# Designing a nanobody against a Pedobacter response regulator

The target is a response regulator from Pedobacter, possibly a single domain of the full protein.

Target sequence: MEKKILVIDDNADILELVTMILELDGFEVVSSKNGLETESLVAEHKPDAILLDVLLGNVDGRYLCHLVKSNSETSHIPVIMISASHAARSIQEGYCQPDDFVSKPFDIDDLVFRIRKLL

Starting nanobody, numbered sequentially along the chain: QVQLQESGGGSVQAGGSLKLSCAASGRTISSYAIGWFRQAPGQDREFVATIYSDGFALYADSVKGRFTISRDNAKNTGYLQMNSLKPEDTAVYYCAAGNRYVTDFDENWDYWGQGTQVTVSS

The two are predicted to dock like this:
């Protein structure tokens, strides 16, 4: 069965590249440039995993990850956080943590491997 | 309009503690994120901590484990408990309020206090 991946990143080039690679690898992809749509897209599409950028304009993806993980209907969904910045700021221990963290720039094959590992 | 007023700053020796308060007026801030930033002389303003409306908190690495951000929505007030203070923590501390999802970049915050001085002597 095809797995569905939700990709949230405000960079159109990254969305296009990641979407193309994941679809070639047999995934169904839902994508958005708008972090504000994250909760509604998760509820509507019920993805098998989420790729979530840390910086989404004036929206913090780490807080969106917290919202997904704190909702009992969605907390089971793996989240991979993607960021250009190093983790100078840590998520408070005992709250939501992503299932994996990937730095930009990233290797596409490595990203696909990390997604497969969490499915 | 939201107005923010910091209090609780002062001088303390290294290893000491201070608690900063950020009182909001003009509007209830329960749906806003509350943040703390600081600026030492000749330095850029740097992120310290954020607490979101549901109590989820983020911290800069330099203060993690020593500082605790909190909020009391009934009092329309945010707090920053600062323990194990170091001379490097010497700065003007600013309270800020921003949208529900705000980042830790200072340009993304909507309202700012005037600042309160914290001085930590060795």
């Amino acid at each position: 069965m095809e797995k569905k991946i939700l990709v949230i990143d405000d960079n159109a080039d990254i969305l296009e590249l990641v979407t193309m690679i994941l679809e070639l690898d047999g995934f169904e992809v839902v994508s958005s440039k708008n972090g504000l749509e994250t909760e509604s897209l998760v509820a509507e599409h019920k993805p098998d995993a989420i790729l979530l950028d840390v910086l989404l304009g004036n929206v913090d993806g780490r807080y969106l990850c917290h919202l997904v993980k704190s909702n009992s209907e969605t907390s089971h969904i793996p989240v991979i956080m993607i960021s250009a910045s190093h983790a100078a700021r840590s998520i408070q221990e005992g709250y939501c943590q992503p299932d994996d963290f990937v730095s930009k720039p990233f290797d596409i094959d490595d990203l696909v491997f990390r997604i497969r590992k969490l499915l | 309009q939201v107005q923010l007023q910091e209090s609780g700053g002062g001088s303390v020796q290294a290893g000491g503690s201070l608690k900063l308060s950020c009182a909001a007026s003009g509007r209830t801030i329960s749906s806003y994120a509350i943040g703390w930033f600081r600026q030492a002389p000749g330095q850029d303003r740097e992120f310290v901590a954020t607490i979101y409306s549901d109590g989820f908190a983020l911290y800069a690495d330099s203060v993690k484990g020593r500082f605790t951000i909190s909020r009391d929505n009934a009092k329309n007030t945010g707090y920053l408990q600062m323990n194990s203070l170091k001379p490097e923590d010497t700065a003007v501390y600013y309270c800020a309020a921003g949208n529900r999802y705000v980042t830790d970049f200072d340009e993304n915050w909507d309202y700012w206090g005037q600042g309160t001085q914290v001085t930590v002597s060795s």

All structures and changes in binding described here were predicted by computer, not measured in the lab.

## 1. Y52F/L58F

The first design made two CDR2 substitutions, Y52F/L58F, and the modelled interaction became much weaker. In the starting nanobody, Tyr52 lay against the target's helical Tyr63, while Leu58 only grazed the target's Asp60 and Arg62. The variant could not be placed reliably on the target, so its contacts were unknown. Either the missing hydroxyl at 52 or the bulkier ring at 58 could have been responsible. The starting sequence remained the parent, the best design so far and the base for further substitutions.

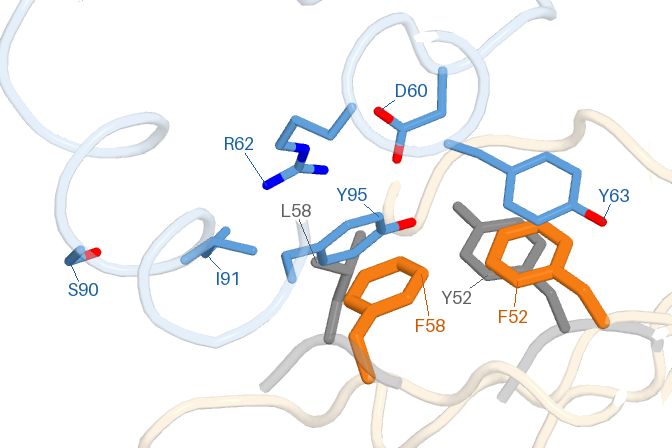
Y52F/L58F near target Asp60, Arg62 and Tyr63, with old side chains in gray, new ones in orange and target residues in blue. Each close-up shows one of several predicted models, with close polar atoms joined by dashes; the discussion ignores those that don't recur across predictions.

## 2. S31T

With S31T in CDR1, the modelled interaction was essentially unchanged. Neither serine nor threonine made a lasting contact with the target, which probably explains why an extra methyl group mattered so little. Elsewhere, the binder's Leu58 settled against target Arg62 without any evident benefit. The substitution was not kept.

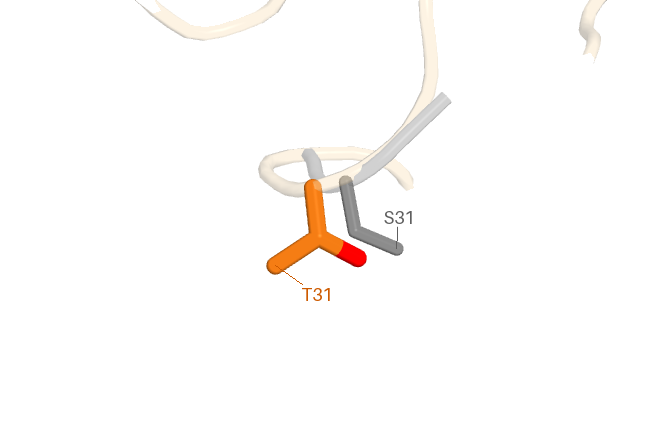
S31T, with no target residue close enough to be drawn.

## 3. F56P/Y101D

Combining F56P in CDR2 with Y101D in CDR3 weakened the modelled interaction sharply. The parent's Phe56 had rested on target Tyr63 and His66. Its Tyr101 had reached into a largely hydrophobic patch formed by target Leu36, Val59, Tyr63 and Leu64, while making a backbone-to-backbone hydrogen bond with target Asp60.

No dependable binding pose emerged for the variant. Proline removes an aromatic face and constrains the backbone, and aspartate puts a charge where nonpolar surfaces had met. Either could have been costly, and both were discarded.

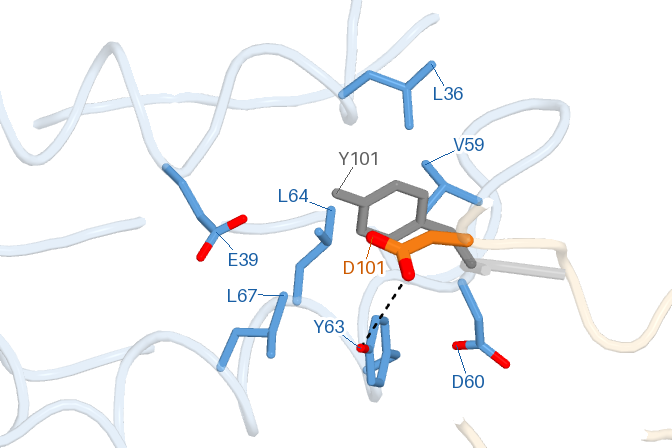
Y101D among target Leu36, Glu39, Val59, Tyr63, Leu64 and Leu67.

## 4. V102Y/T103I

The modelled interaction got weaker with V102Y/T103I in CDR3. Val102 had only brushed target Asn58 and Asp60, and the larger tyrosine packed against Asn58. Next door, Thr103 had lain along the target's loop residues Asn58, Val59 and Asp60, but isoleucine held on to Asp60 alone.

The binder's Phe105 also lost touch with target Leu55, although its Phe56 and Leu58 picked up target Arg62. The added bulk may have spoiled the fit of CDR3 along the loop, but the two substitutions could not be judged separately. The parent stayed as it was.

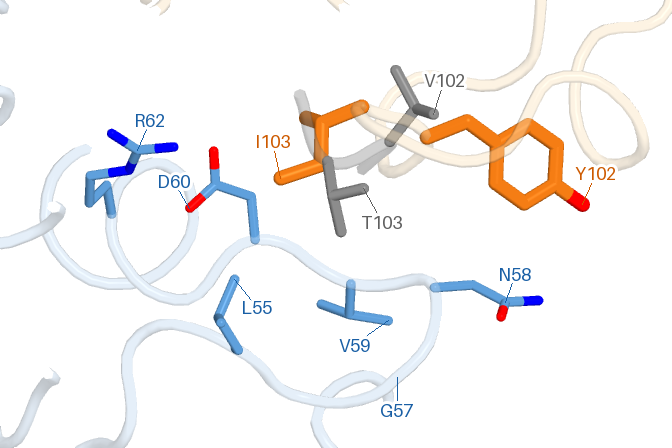
V102Y/T103I beside target Leu55, Asn58, Val59 and Asp60.

## 5. Y101F/W109Y

Y101F/W109Y, both in CDR3, gave a weaker modelled interaction. Trp109 had made no consistent target contact, whereas Tyr101 had occupied the hydrophobic patch. Phenylalanine keeps that ring and drops only the hydroxyl, yet the variant's position on the target was uncertain. The hydroxyl may have mattered, or Trp109 may have supported the shape of CDR3 without touching the target. Neither change was retained.

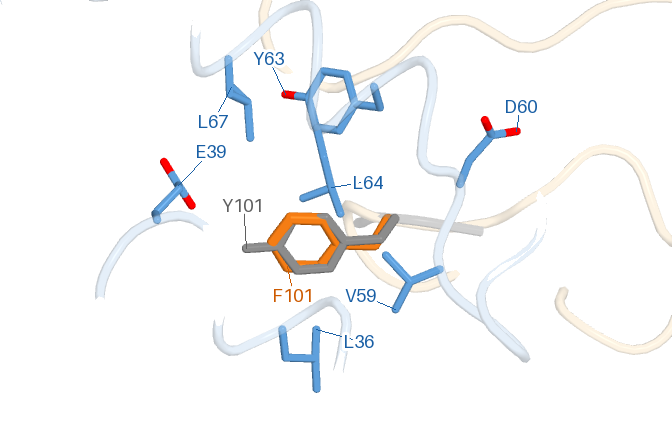
Y101F with target Leu36, Glu39, Val59, Asp60, Tyr63 and Leu64.

## 6. F105L

The single CDR3 substitution F105L strengthened the modelled interaction. Phe105 had packed against target Leu55, but the smaller leucine had no regular partner on the target. Instead, the binder's Thr103 took up the contact with Leu55, and its Leu58 packed against target Arg62. The salt bridge between binder Arg100 and target Glu39 disappeared.

One reading is that removing the ring let the neighbouring part of CDR3 sit better on the target loop. The gain evidently did not require that salt bridge. This design became the parent.

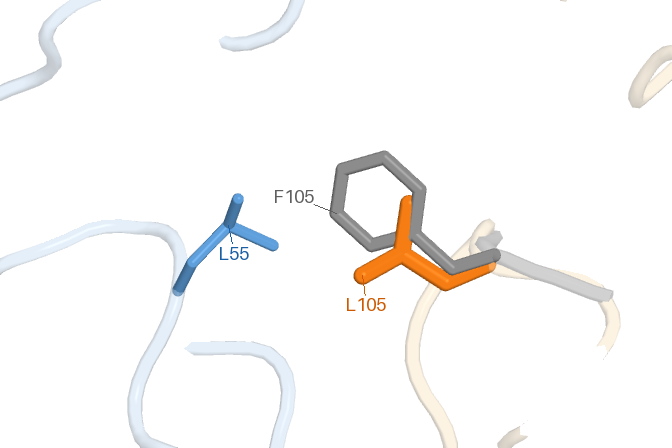
F105L next to target Leu55.

## 7. Y52E

After Y52E in CDR2, the modelled interaction was far weaker. The tyrosine's contact with target Tyr63 gave way to a complex too uncertain to interpret. Glutamate has no ring to lay against Tyr63, and it would bring a negative charge near target Asp60, so lost packing and repulsion were both plausible causes. Because this substitution came alone, it showed that position 52 was sensitive in its own right. Tyr52 stayed.

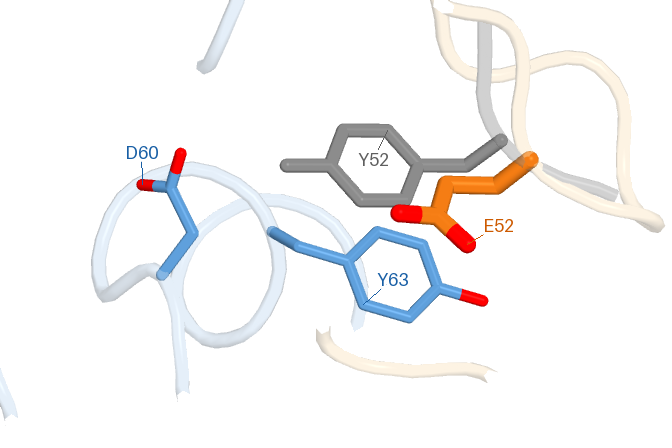
Y52E near target Asp60 and Tyr63.

## 8. T103W

T103W in CDR3 produced a large drop in the strength of the modelled interaction. The parent's threonine fitted against target Leu55, Asn58, Val59 and Asp60, while the tryptophan variant had no trustworthy pose. An indole was probably too large for a position so close to the target loop. The parent kept its threonine.

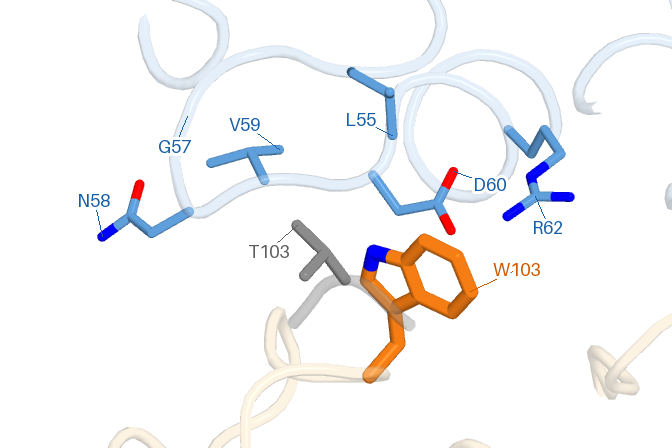
T103W alongside target Leu55, Gly57, Asn58, Val59 and Asp60.

## 9. L58I/Y101W

Pairing L58I in CDR2 with Y101W in CDR3 left the modelled interaction weaker. Isoleucine packed on target Arg62 just as leucine had. Tryptophan covered the same patch as Tyr101, which in this parent included target Leu67, but it lacked the backbone hydrogen bond to target Asp60.

Further off, binder Asp54 lost its hydrogen bond and packing with target Tyr63, and binder Thr103 lost target Leu55, while binder Phe56 gained target Arg62. The larger ring may have nudged both loops out of place, though a contribution from Ile58 could not be excluded. The pair was dropped.

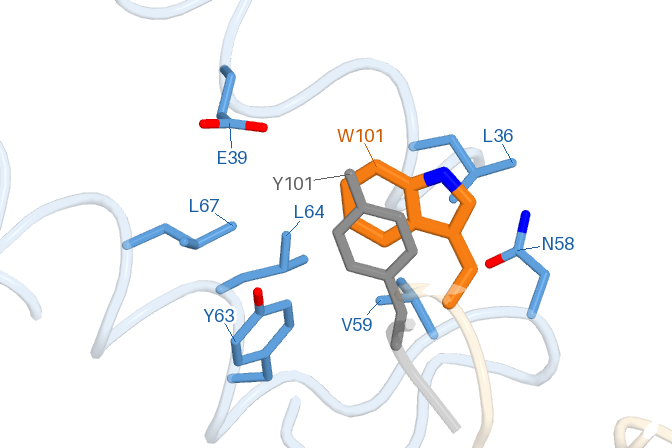
Y101W against target Leu36, Val59, Tyr63, Leu64 and Leu67.

## 10. Y101H

On its own, Y101H weakened the modelled interaction greatly. Histidine still touched target Leu36, Val59 and Tyr63, but it no longer reached Leu64 or Leu67, and the backbone hydrogen bond to target Asp60 was gone. Binder Thr103 also slipped off target Leu55. The salt bridge from binder Arg100 to target Glu39 returned without making up the loss.

A smaller, more polar ring seemed to fill this patch poorly. Together with the tryptophan design, this suggested that the site needed a ring of the right size, seated so that the backbone could also pair. Tyr101 was retained.

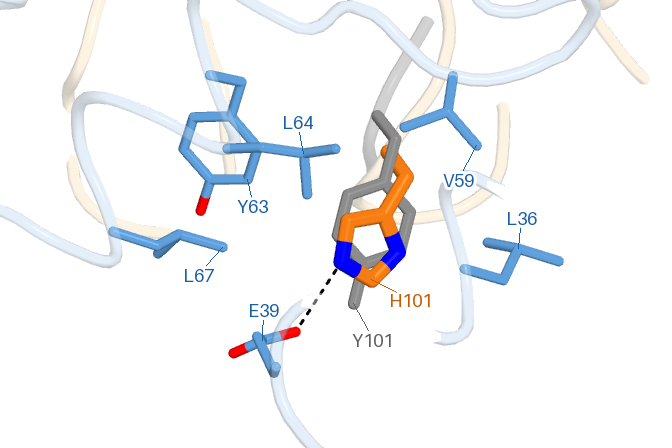
Y101H with target Leu36, Glu39, Val59, Tyr63, Leu64 and Leu67.

## 11. F56Y/T103I

Next came F56Y in CDR2 with T103I in CDR3, and the modelled interaction weakened. The parent's Phe56 packed on target Tyr63, His66, Tyr95 and Cys96. Tyrosine gave up the packing on Cys96 but hydrogen-bonded to the backbone of Tyr95 and Cys96. Ile103 lost target Val59, kept Leu55, Asn58 and Asp60, and formed a backbone hydrogen bond with Asn58. The binder's Leu58 moved from target Arg62 to Tyr95.

The contacts did not clearly explain the decline, though new hydrogen bonds need not pay when the groups involved must first shed water. The parent was unchanged.

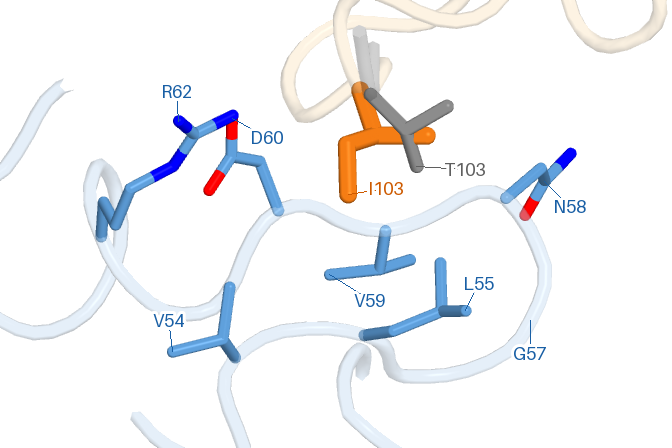
T103I beside target Leu55, Asn58, Val59 and Asp60.

## 12. Y52N/L58N

The modelled interaction became much weaker with Y52N/L58N in CDR2. Tyr52 and Leu58 had packed against target Tyr63 and Arg62, respectively, and the variant found no convincing placement. Short polar amides were probably poor replacements for side chains that covered an aromatic ring and the long flank of an arginine. Neither substitution went forward.

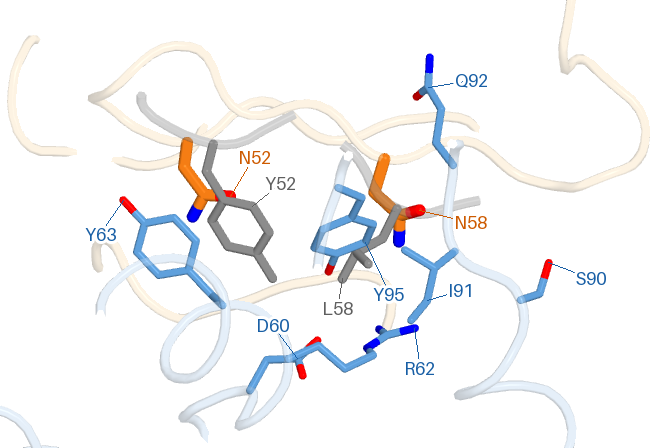
Y52N/L58N near target Asp60, Arg62, Tyr63 and Tyr95.

## 13. F56R/N99L

F56R in CDR2, together with N99L in CDR3, greatly reduced the strength of the modelled interaction. Phe56 had sat among target Tyr63, His66, Tyr95 and Cys96, while Asn99 had made only glancing contact with target Asn58. The variant's pose was unreliable. Arginine might have fitted that ring-lined site badly and been repelled by the nearby target Arg62, but the effect of Leu99 was not isolated. Both were set aside.

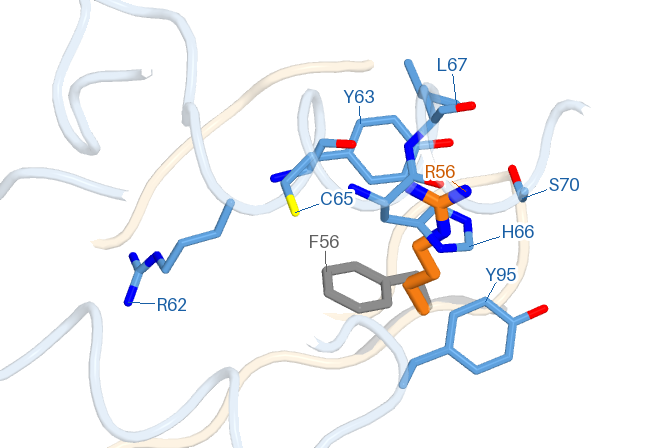
F56R laid onto the parent's pose, near target Arg62, Tyr63, His66 and Tyr95.

## 14. F56L/T103S

With F56L in CDR2 and T103S in CDR3, the modelled interaction got weaker. Leu56 retained target Tyr63, His66 and Tyr95 but lost Cys96. Ser103 hydrogen-bonded to target Asp60 and paired its backbone with target Asn58, but of threonine's packing partners it kept only Asp60.

The whole pose shifted. Binder Arg100 and Tyr101 both engaged target Glu39, while binder Leu58 left target Arg62 and binder Asn108 left target Asn58. The smaller side chains appeared to trade close packing for polar contacts that did not compensate. The parent was kept.

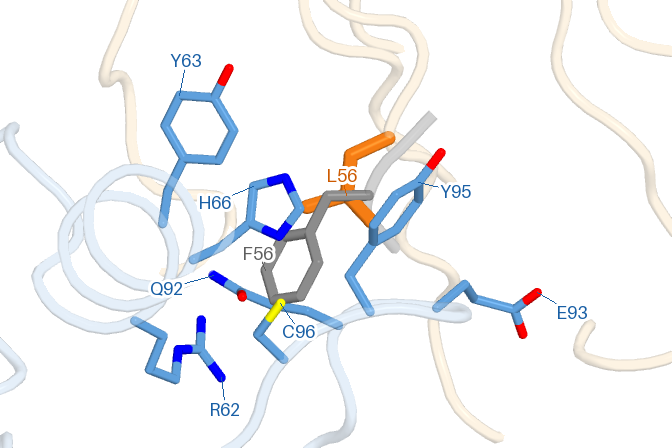
F56L with target Tyr63, His66, Tyr95 and Cys96.

## 15. A57T/T103N

A57T in CDR2 and T103N in CDR3 together made the modelled interaction stronger. Ala57 had had no stable target contact, and threonine just reached target Tyr95. Asn103 packed on target Asn58 and Asp60, paired its backbone with Asn58, and hydrogen-bonded to the backbone of target Gly57. Threonine's packing on target Leu55 and Val59 was not seen.

Backbone pairing with Asn58 had also appeared in the weaker isoleucine and serine designs, so the bond to Gly57 was the more distinctive feature. An amide is well suited to a loop's exposed backbone, although Thr57 may have shared in the gain. Both substitutions entered the new parent.

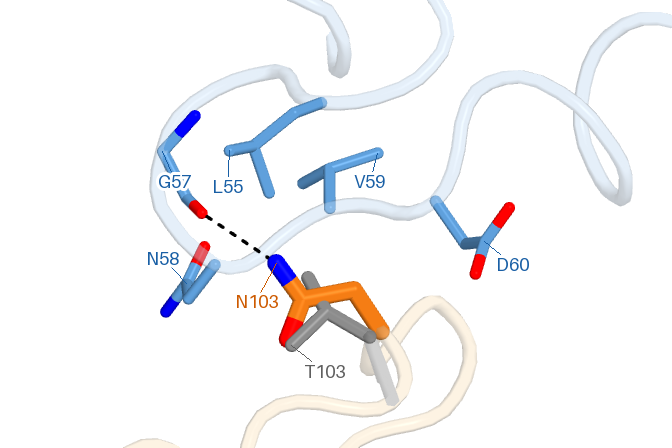
T103N along target Leu55, Gly57, Asn58, Val59 and Asp60.

## 16. Y32N/N99F

Adding Y32N in CDR1 and N99F in CDR3 gave a stronger modelled interaction. Position 32 had no persistent target contact before or after. At 99, phenylalanine packed against target Asn58, which the original asparagine had only skimmed. A flat ring lying over an amide offered a plausible explanation, but an indirect effect of Asn32 remained possible. The pair was carried forward.

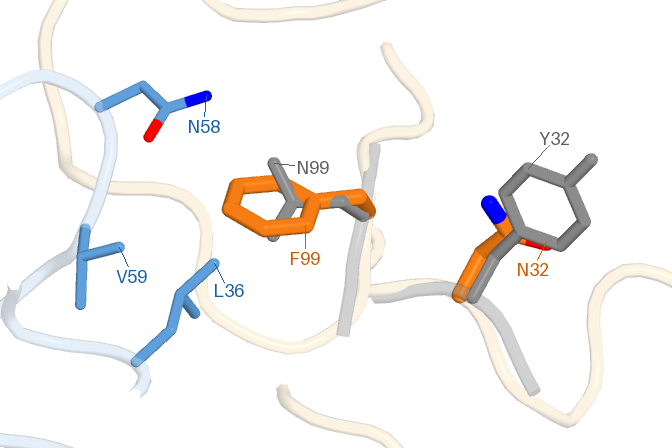
Y32N/N99F, shown with target Leu36, Asn58 and Val59.

## 17. F99R

Changing the same CDR3 position again, with F99R, weakened the modelled interaction. Arginine lost the packing on target Asn58 and found no steady partner in its place. This supported the idea that the ring contributed to the interface, since a flexible, charged side chain could not stand in for it. Phe99 remained.

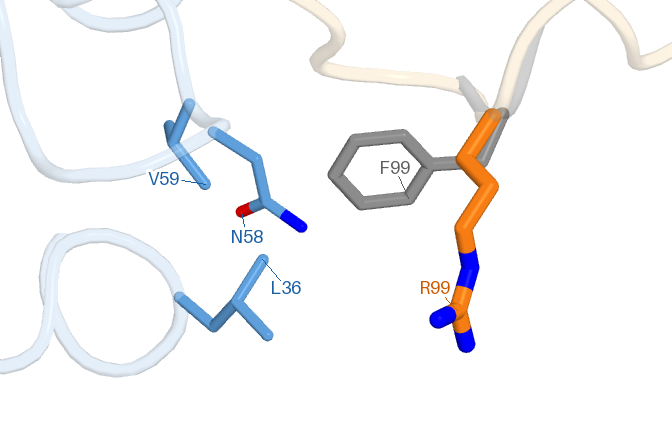
F99R near target Leu36, Asn58 and Val59.

## 18. Y52V/Y101F

Y52V in CDR2 with Y101F in CDR3 left the modelled interaction far weaker. In the parent, Tyr52 packed on target Tyr63, and Tyr101 added a hydrogen bond with target Glu39 to its hydrophobic and backbone contacts. The variant could not be positioned with confidence. Valine is much shorter than tyrosine, and phenylalanine has no hydroxyl to offer Glu39, so either could have hurt. Both tyrosines stayed.

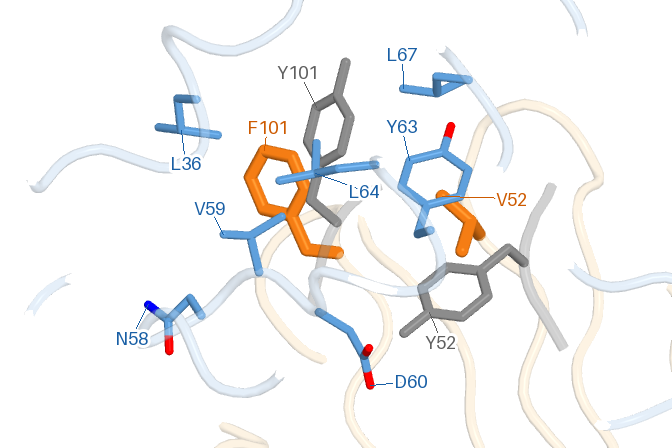
Y52V/Y101F among target Leu36, Val59, Asp60, Tyr63, Leu64 and Leu67.

## What this target wants from a binder

The best sequence was design 16, carrying Y32N/A57T/N99F/T103N/F105L. Its modelled interaction was far stronger than that of the starting nanobody, and its interface was predicted with confidence.

Final sequence: QVQLQESGGGSVQAGGSLKLSCAASGRTISSNAIGWFRQAPGQDREFVATIYSDGFTLYADSVKGRFTISRDNAKNTGYLQMNSLKPEDTAVYYCAAGFRYVNDLDENWDYWGQGTQVTVSS

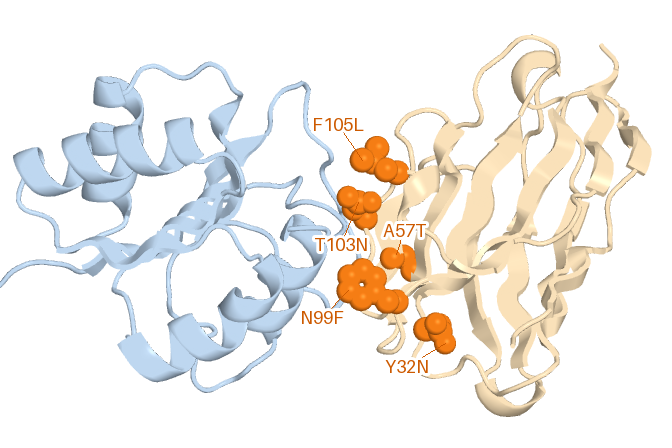
The final complex, with the target in pale blue, the binder in pale orange and side chains that differ from the start as orange spheres.

The predictions favored a binder that surrounded target Tyr63 with aromatic side chains. Binder Tyr101 filled the patch of Leu36, Val59, Tyr63, Leu64 and Leu67, while hydrogen-bonding to Glu39 and the Asp60 backbone. From CDR2, Tyr52 packed on target Tyr63, and Phe56 on Tyr63, His66 and Tyr95. Every design that replaced one of these binder residues fared worse, although only positions 52 and 101 were changed alone.

Along the target loop from Leu55 to Asp60, the predictions favored a compact polar residue at binder position 103, with asparagine bonding to the backbone and, in the final model, also touching Leu55. They preferred phenylalanine to arginine at 99, over target Asn58, and leucine to phenylalanine at 105.

Supporting contacts completed the final model, though their individual worth was not established. Binder Asp54 hydrogen-bonded to target Tyr63 and His66, the binder's Gly55 backbone to target Tyr95, and binder Thr57 to target Gln92. Target Arg62 met binder Leu58 and formed a salt bridge with binder Asp104, despite that aspartate's closeness to target Asp60. Binder Asn108 rested on target Asn58.

The predictions argued against charged or smaller replacements for the central aromatics, against a bulky ring at 103, and against giving up close packing simply to add hydrogen bonds or salt bridges.